Biochemist: What is the starting design, and how does it sit? The target is a DUF4176 domain-containing protein from the Terrabacteria group.

Target: MMGENVKKETVDYLPLGSVVILKGGVQKVVVIARGLLSVATGKEGYFDYGGCLYPQGLVGDQILYFNHRDIVKVVFSGFHDDDDKMMVDNINQWYMESPYERTDVEKLVRERGAQDGGKLG

Starting minibinder: VRGVEIIIRVDDDDDDVDFFRRLALAMVPEFVGYADDDDEDAVRRAIITIRKNPDGRWTITIFFFKKNGDLIAVMVRTMRRNR

Computed backbone of the complex, before any changes:
């Protein structure tokens, strides 16, 4: 059985402008981007969402990257129409056809440990 | 931020490091907010990396973790120090 918890799957993306709360009881986050690649983890990794903090909004180019599974509450669901539906389908199609994988906490910890020769945190 | 273990990695000895270190530390409370000691889902650890990119811009990356090690989010800011 292949690594079941790291398999690619489509996401029922929230509309842009949605306001969410992530696991950990942290500040509200506004969804401003969907389907992102980031090298923040040391290599290219896929994140479902990019966001900014509510109520400050986008401060410079400060982006919060997170995944759909880490949303604990949807405070507000943003505007949704046929254009949004088409965009969500395109994002999912691109992701499923891509060579990239969704960022996984366990995999990230193992890889950084091997590269650094030690454990972070 | 009270109750959050902070680990900072900087692999550059540029004169601007102190500025970006201070900025990165200020970015943690923007996300974490207030957390009670008994909130098991609160952020308990932040790992910060600070890197100068080849184009002269700086990238600050903050990984936010719960007590059990789950990654909650990654905050990224890229900017240039003008001066």
């Amino acid at each position: 059985m292949m690594g079941e918890n790291v398999k690619k799957e489509t996401v029922d993306y929230l509309p842009l402008g949605s306001v969410v709360i992530l696991k950990g009881g942290v500040q509200k986050v506004v969804v401003i981007a969907r389907g992102l690649l980031s090298v923040a983890t040391g290599k290219e990794g896929y994140f479902d969402y990019g966001g900014c903090l509510y109520p400050q909004g986008l401060v410079g180019d400060q982006i919060l990257y997170f995944n759909h599974r880490d949303i604990v509450k949807v405070v507000f669901s943003g505007f949704h129409d046929d254009d949004d539906k088409m965009m969500v389908d395109n994002i999912n199609q691109w992701y499923m056809e891509s060579p990239y994988e969704r960022t996984d906490v366990e995999k990230l910890v193992r890889e950084r440990g091997a590269q650094d020769g030690g454990k972070l945190g | 931020v009270r109750g959050v273990e902070i680990i900072i990695r900087v692999d550059d000895d540029d004169d601007d490091v102190d500025f970006f270190r201070r900025l990165a530390l200020a970015m943690v409370p923007e996300f974490v907010g207030y957390a009670d000691d008994d909130d098991e889902d609160a952020v308990r650890r932040a790992i910060i990396t600070i890197r100068k990119n080849p184009d002269g811009r700086w990238t600050i990356t903050i990984f936010f973790f719960k007590k059990n090690g789950d990654l909650i989010a990654v905050m990224v800011r890229t900017m240039r120090r003008n001066r």

Structural biologist: All structures and binding effects here are predictions from modelled interfaces, not measurements. The binder's fourth strand pairs with a target strand, Val74 and Val76 making backbone hydrogen bonds to target Tyr65 and Ile63. Nearby, binder Phe31 rests against target Leu22 and Leu64.

Biochemist: What does Arg45→Glu + Phe63→Glu do?

Structural biologist: Computed binding goes up, making this the best design so far. Binder position 45, in the second strand, has no steady contact either way. In the third strand, Phe63 lay against target Ala40 and Thr41, whereas glutamate just grazes Thr41. A repulsion between binder Arg9 and target Arg112 disappears, but so does binder Thr78's hydrogen bond to target Asp61. Neither edit can be credited alone.

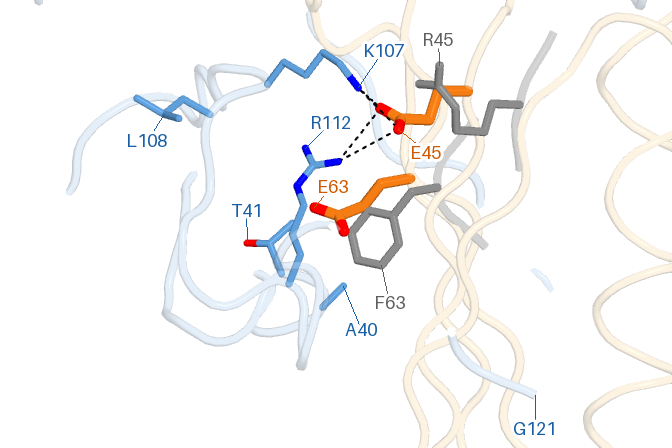
Arg45→Glu + Phe63→Glu, with old side chains gray, new ones orange and target residues, including Ala40, Thr41 and Arg112, blue. Only one of the repeated predictions is pictured each time, with dashes for its possible hydrogen bonds; the discussion ignores those that don't recur across predictions.

Biochemist: With those carried forward, what about Arg77→Pro?

Structural biologist: Computed binding drops sharply. Arg77, in the pairing strand, brushed target Gly60, Asp61 and Gln62, and the mutant has no reliable pose. Proline lacks a backbone NH and probably distorts the strand.

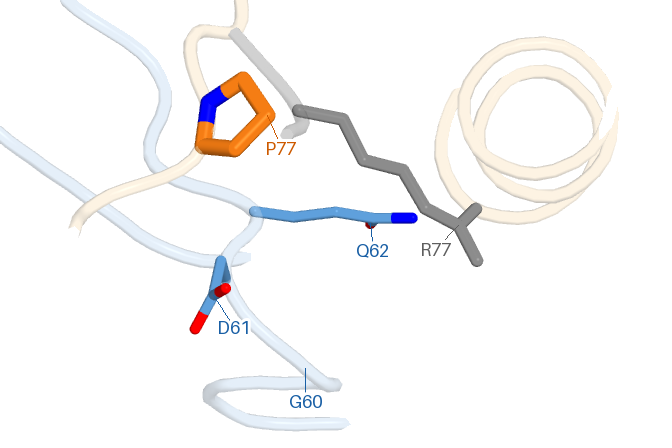
Arg77→Pro near target Gly60, Asp61 and Gln62.

Biochemist: And Ile47→Trp?

Structural biologist: The prediction is essentially unchanged. Neither side chain at this second-strand position touches the target steadily, so Ile47 stays.

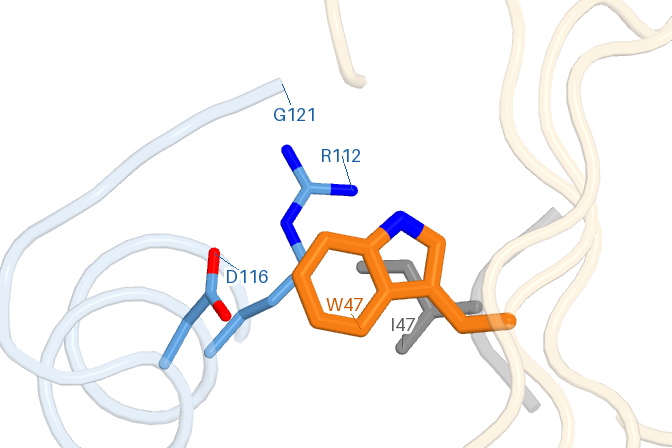
Ile47→Trp with target Arg112, Asp116 and Gly121.

Biochemist: How does Met75→Val fare?

Structural biologist: The predicted effect is negative. From the pairing strand, methionine reached target Gln62 and Leu64, while valine reaches only Gln62. Binder Glu30 also loses its hydrogen bond to Gln62, and binder Phe31 leaves target Leu22. Valine seems too short for this patch.

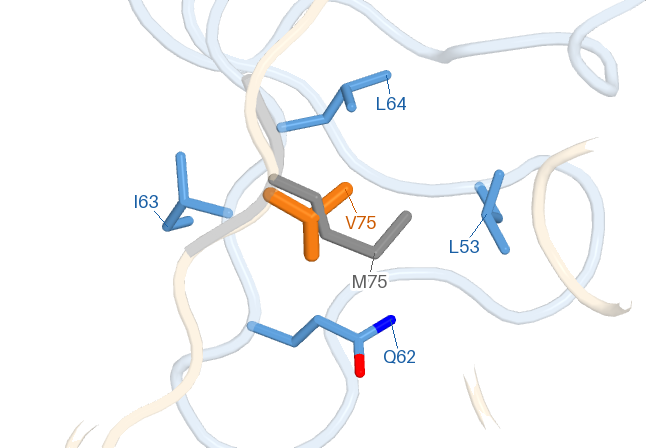
Met75→Val beside target Leu53, Gln62 and Leu64.

Biochemist: What about Arg9→Asn + Glu45→Trp?

Structural biologist: Computed binding goes down. Asparagine loses first-strand Arg9's faint touch on target Gly113, and position 45 still has no steady partner. These contacts explain little.

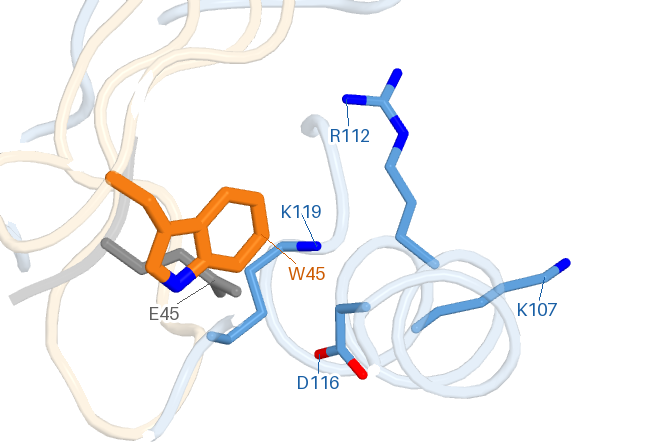
Glu45→Trp with target Lys107, Arg112, Asp116 and Lys119.

Biochemist: And Arg77→Leu?

Structural biologist: This mutant's predicted effect is negative, and its placement is uncertain. Leucine may be a poor match for the polar surroundings of target Asp61 and Gln62, which arginine skimmed.

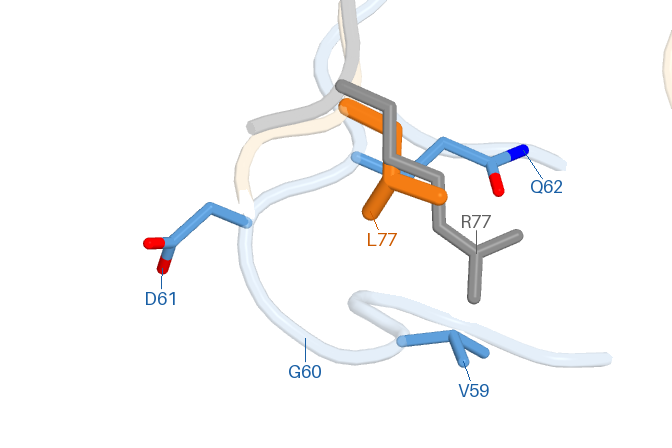
Arg77→Leu near target Val59, Asp61 and Gln62.

Biochemist: What comes of Tyr34→Ala + Met75→Ile?

Structural biologist: A large fall in computed binding, with no trustworthy pose. The binder's loop residue Tyr34 only grazed target Val26, while Met75 lay against target Gln62 and Leu64. A branched residue at 75 is suspect, given valine's result, but the edits aren't separated.

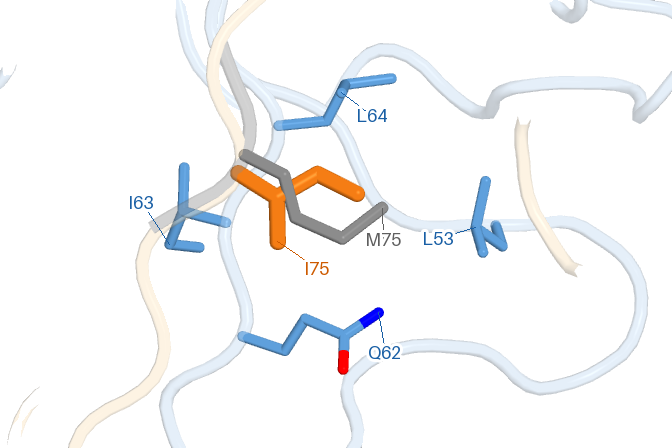
Met75→Ile beside target Leu53, Gln62 and Leu64.

Biochemist: And Tyr34→Val by itself?

Structural biologist: Computed binding holds about level. Valine brushes target Val26 as tyrosine did, so the ring appears dispensable. The edit isn't kept.

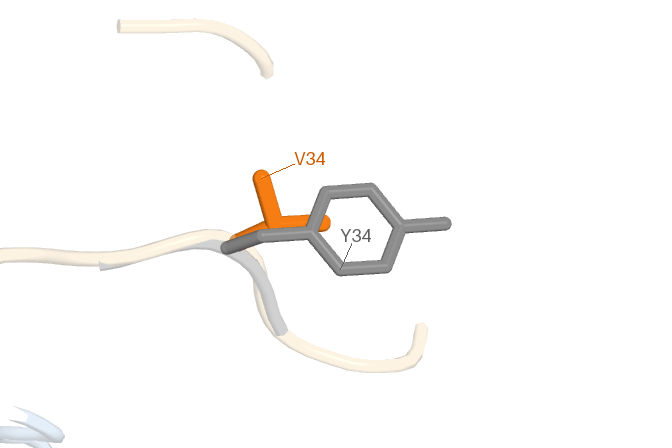
Tyr34→Val, with no target residue close enough to be drawn.

Biochemist: What does Glu30→Arg do?

Structural biologist: It lowers computed binding. Glu30, in the binder's helix, hydrogen-bonded to target Gln62. A longer, positive side chain may not fit there, though the pose is too uncertain to tell.

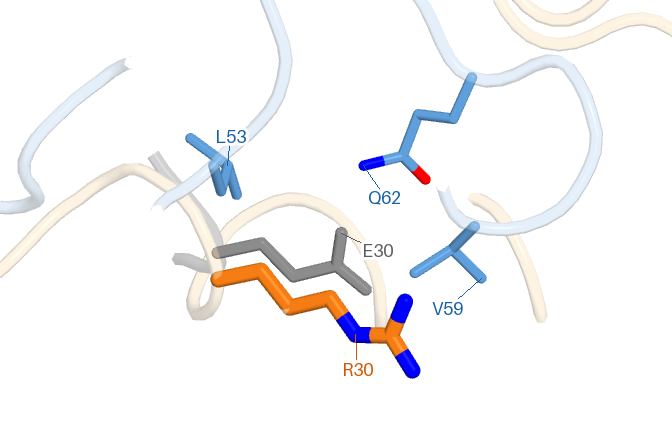
Glu30→Arg near target Leu53, Val59 and Gln62.

Biochemist: How about Lys66→Leu?

Structural biologist: The predicted effect is strongly positive, giving a new best design so far. Lysine, in the binder's third strand, had no steady partner. Leucine settles against target Lys23, and binder Thr78 regains its hydrogen bond to target Asp61. Leucine plausibly covers Lys23's hydrocarbon stem without bringing a like charge near it.

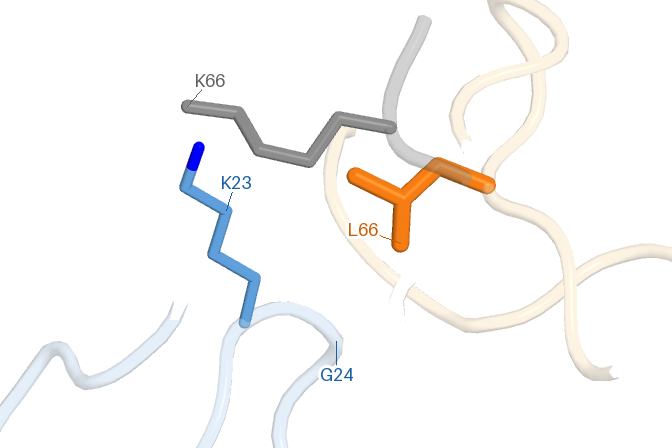
Lys66→Leu beside target Lys23 and Gly24.

Biochemist: Building on that, Asp41→Glu?

Structural biologist: There is no real change in computed binding, so Asp41 stays. This binder loop residue bonds to target Gly24 through its backbone, which either side chain allows. Binder Ile72 gains contact with target Asp70, without evident benefit.

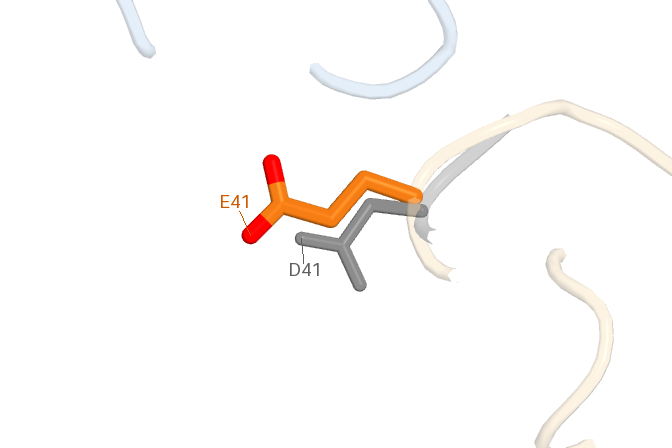
Asp41→Glu, with the old binder laid onto the new pose and no target residue close enough to be drawn.

Biochemist: And Gly33→His?

Structural biologist: Computed binding rises, and this becomes the best design so far. Glycine, in a binder loop, made no steady contact. Histidine leans against target Gln27 and hydrogen-bonds to it, a pairing that suits a polar ring and an amide. Binder Val43 also gains a backbone bond to target Gly24.

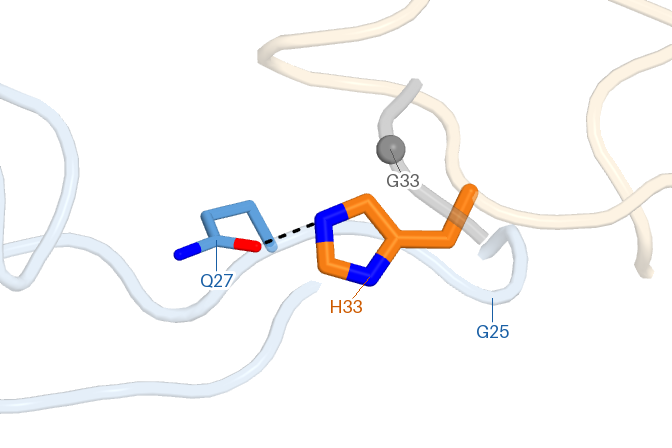
Gly33→His beside target Gly25 and Gln27.

Biochemist: With histidine in place, what about Leu71→Val?

Structural biologist: Computed binding goes down. Leucine reached from a binder loop to Val105 on a target helix. Valine merely skims target Asp70 and Leu108, apparently too short to keep that hydrophobic contact.

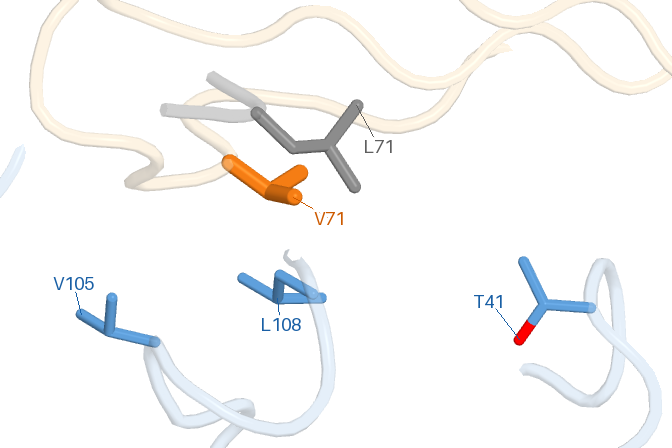
Leu71→Val near target Thr41, Val105 and Leu108.

Biochemist: And Arg9→Glu?

Structural biologist: The predicted effect is neutral, and the edit is left behind. Arginine only brushed target Arg112, Asp116 and Leu120, and glutamate has no steady contact, so little seems to depend on this charge.

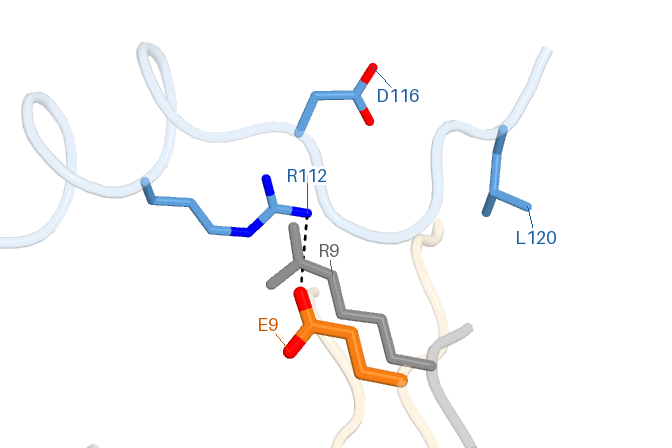
Arg9→Glu with target Arg112, Asp116 and Leu120.

Biochemist: What happens with Arg77→Asn?

Structural biologist: Computed binding stays about the same, so arginine remains. Asparagine keeps the contact with target Gln62 and adds a hydrogen bond to it. Binder His33 gains contact with target Gly25 and Val26, but binder Thr78 loses its bond to target Asp61. Polarity may matter more than charge here.

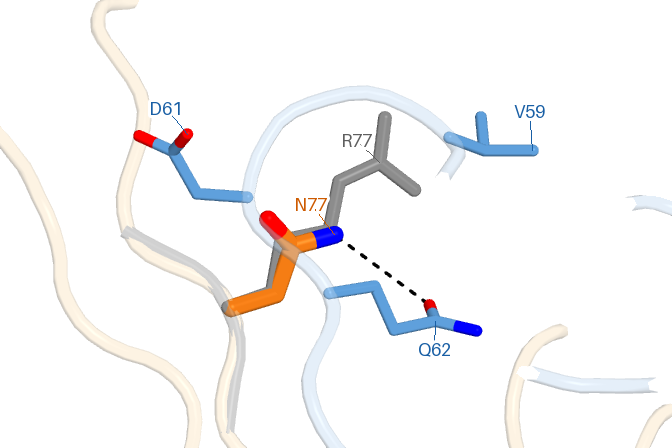
Arg77→Asn beside target Val59, Asp61 and Gln62.

Biochemist: And Phe31→Tyr + Leu71→Glu?

Structural biologist: The predicted effect is strongly negative. From the binder's helix, Phe31 touched target Leu22, Val26, Leu53 and Leu64 and made a backbone bond to Gln27. Tyrosine keeps only Leu53 and Leu64. Binder Glu71 still meets target Val105, while binder Met75 loses target Leu53 and binder Glu30 regains its bond to target Gln62. Both edits put polar groups against hydrophobic surface, so either could be responsible.

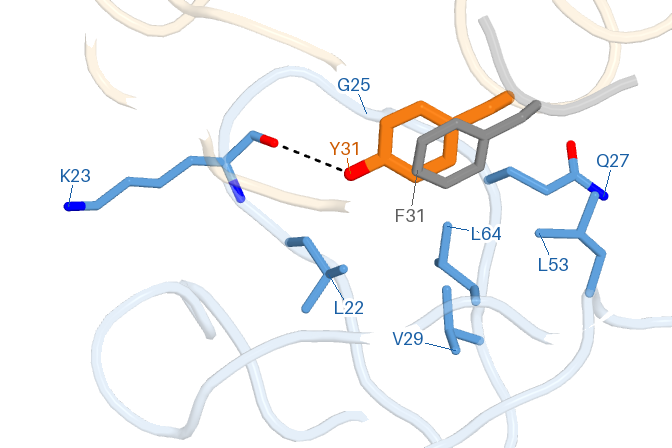
Phe31→Tyr among target Leu22, Val29, Leu53 and Leu64.

Biochemist: Which design is best overall?

Structural biologist: The one with Gly33→His + Arg45→Glu + Phe63→Glu + Lys66→Leu. Its computed binding is far above the start's, and its interface is modelled with confidence.

Final design: VRGVEIIIRVDDDDDDVDFFRRLALAMVPEFVHYADDDDEDAVREAIITIRKNPDGRWTITIEFFLKNGDLIAVMVRTMRRNR

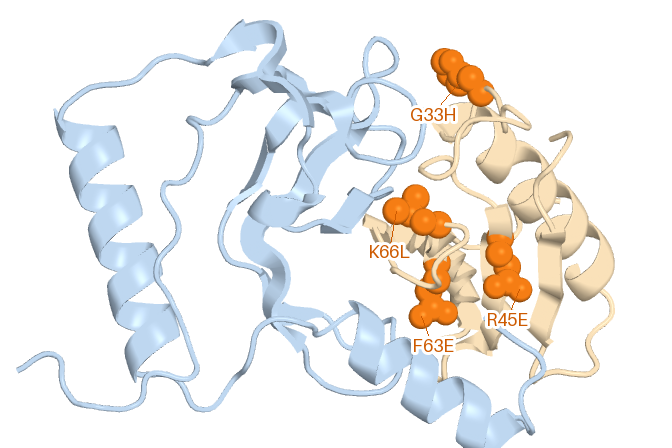
The final complex, with the target pale blue, the binder pale orange and side chains that differ from the start as orange spheres.

Biochemist: So what does this target want?

Structural biologist: The predictions favor a binder strand, positions 74 to 78, hydrogen-bonded along target Asp61 to Tyr65. They favor hydrophobic side chains with enough reach: binder Phe31 and Met75 over the patch around target Leu53 and Leu64, Leu71 against target Val105, and Leu66 against target Lys23. At the polar rim, they favor binder His33 by target Gln27, and Glu30 and either arginine or asparagine at 77 near target Gln62. Binder positions 9, 34, 41 and 47 each tolerate the single edit tried.

They disfavor proline or leucine at 77, arginine at 30, valine at 71 or 75, and making 31 and 71 more polar together.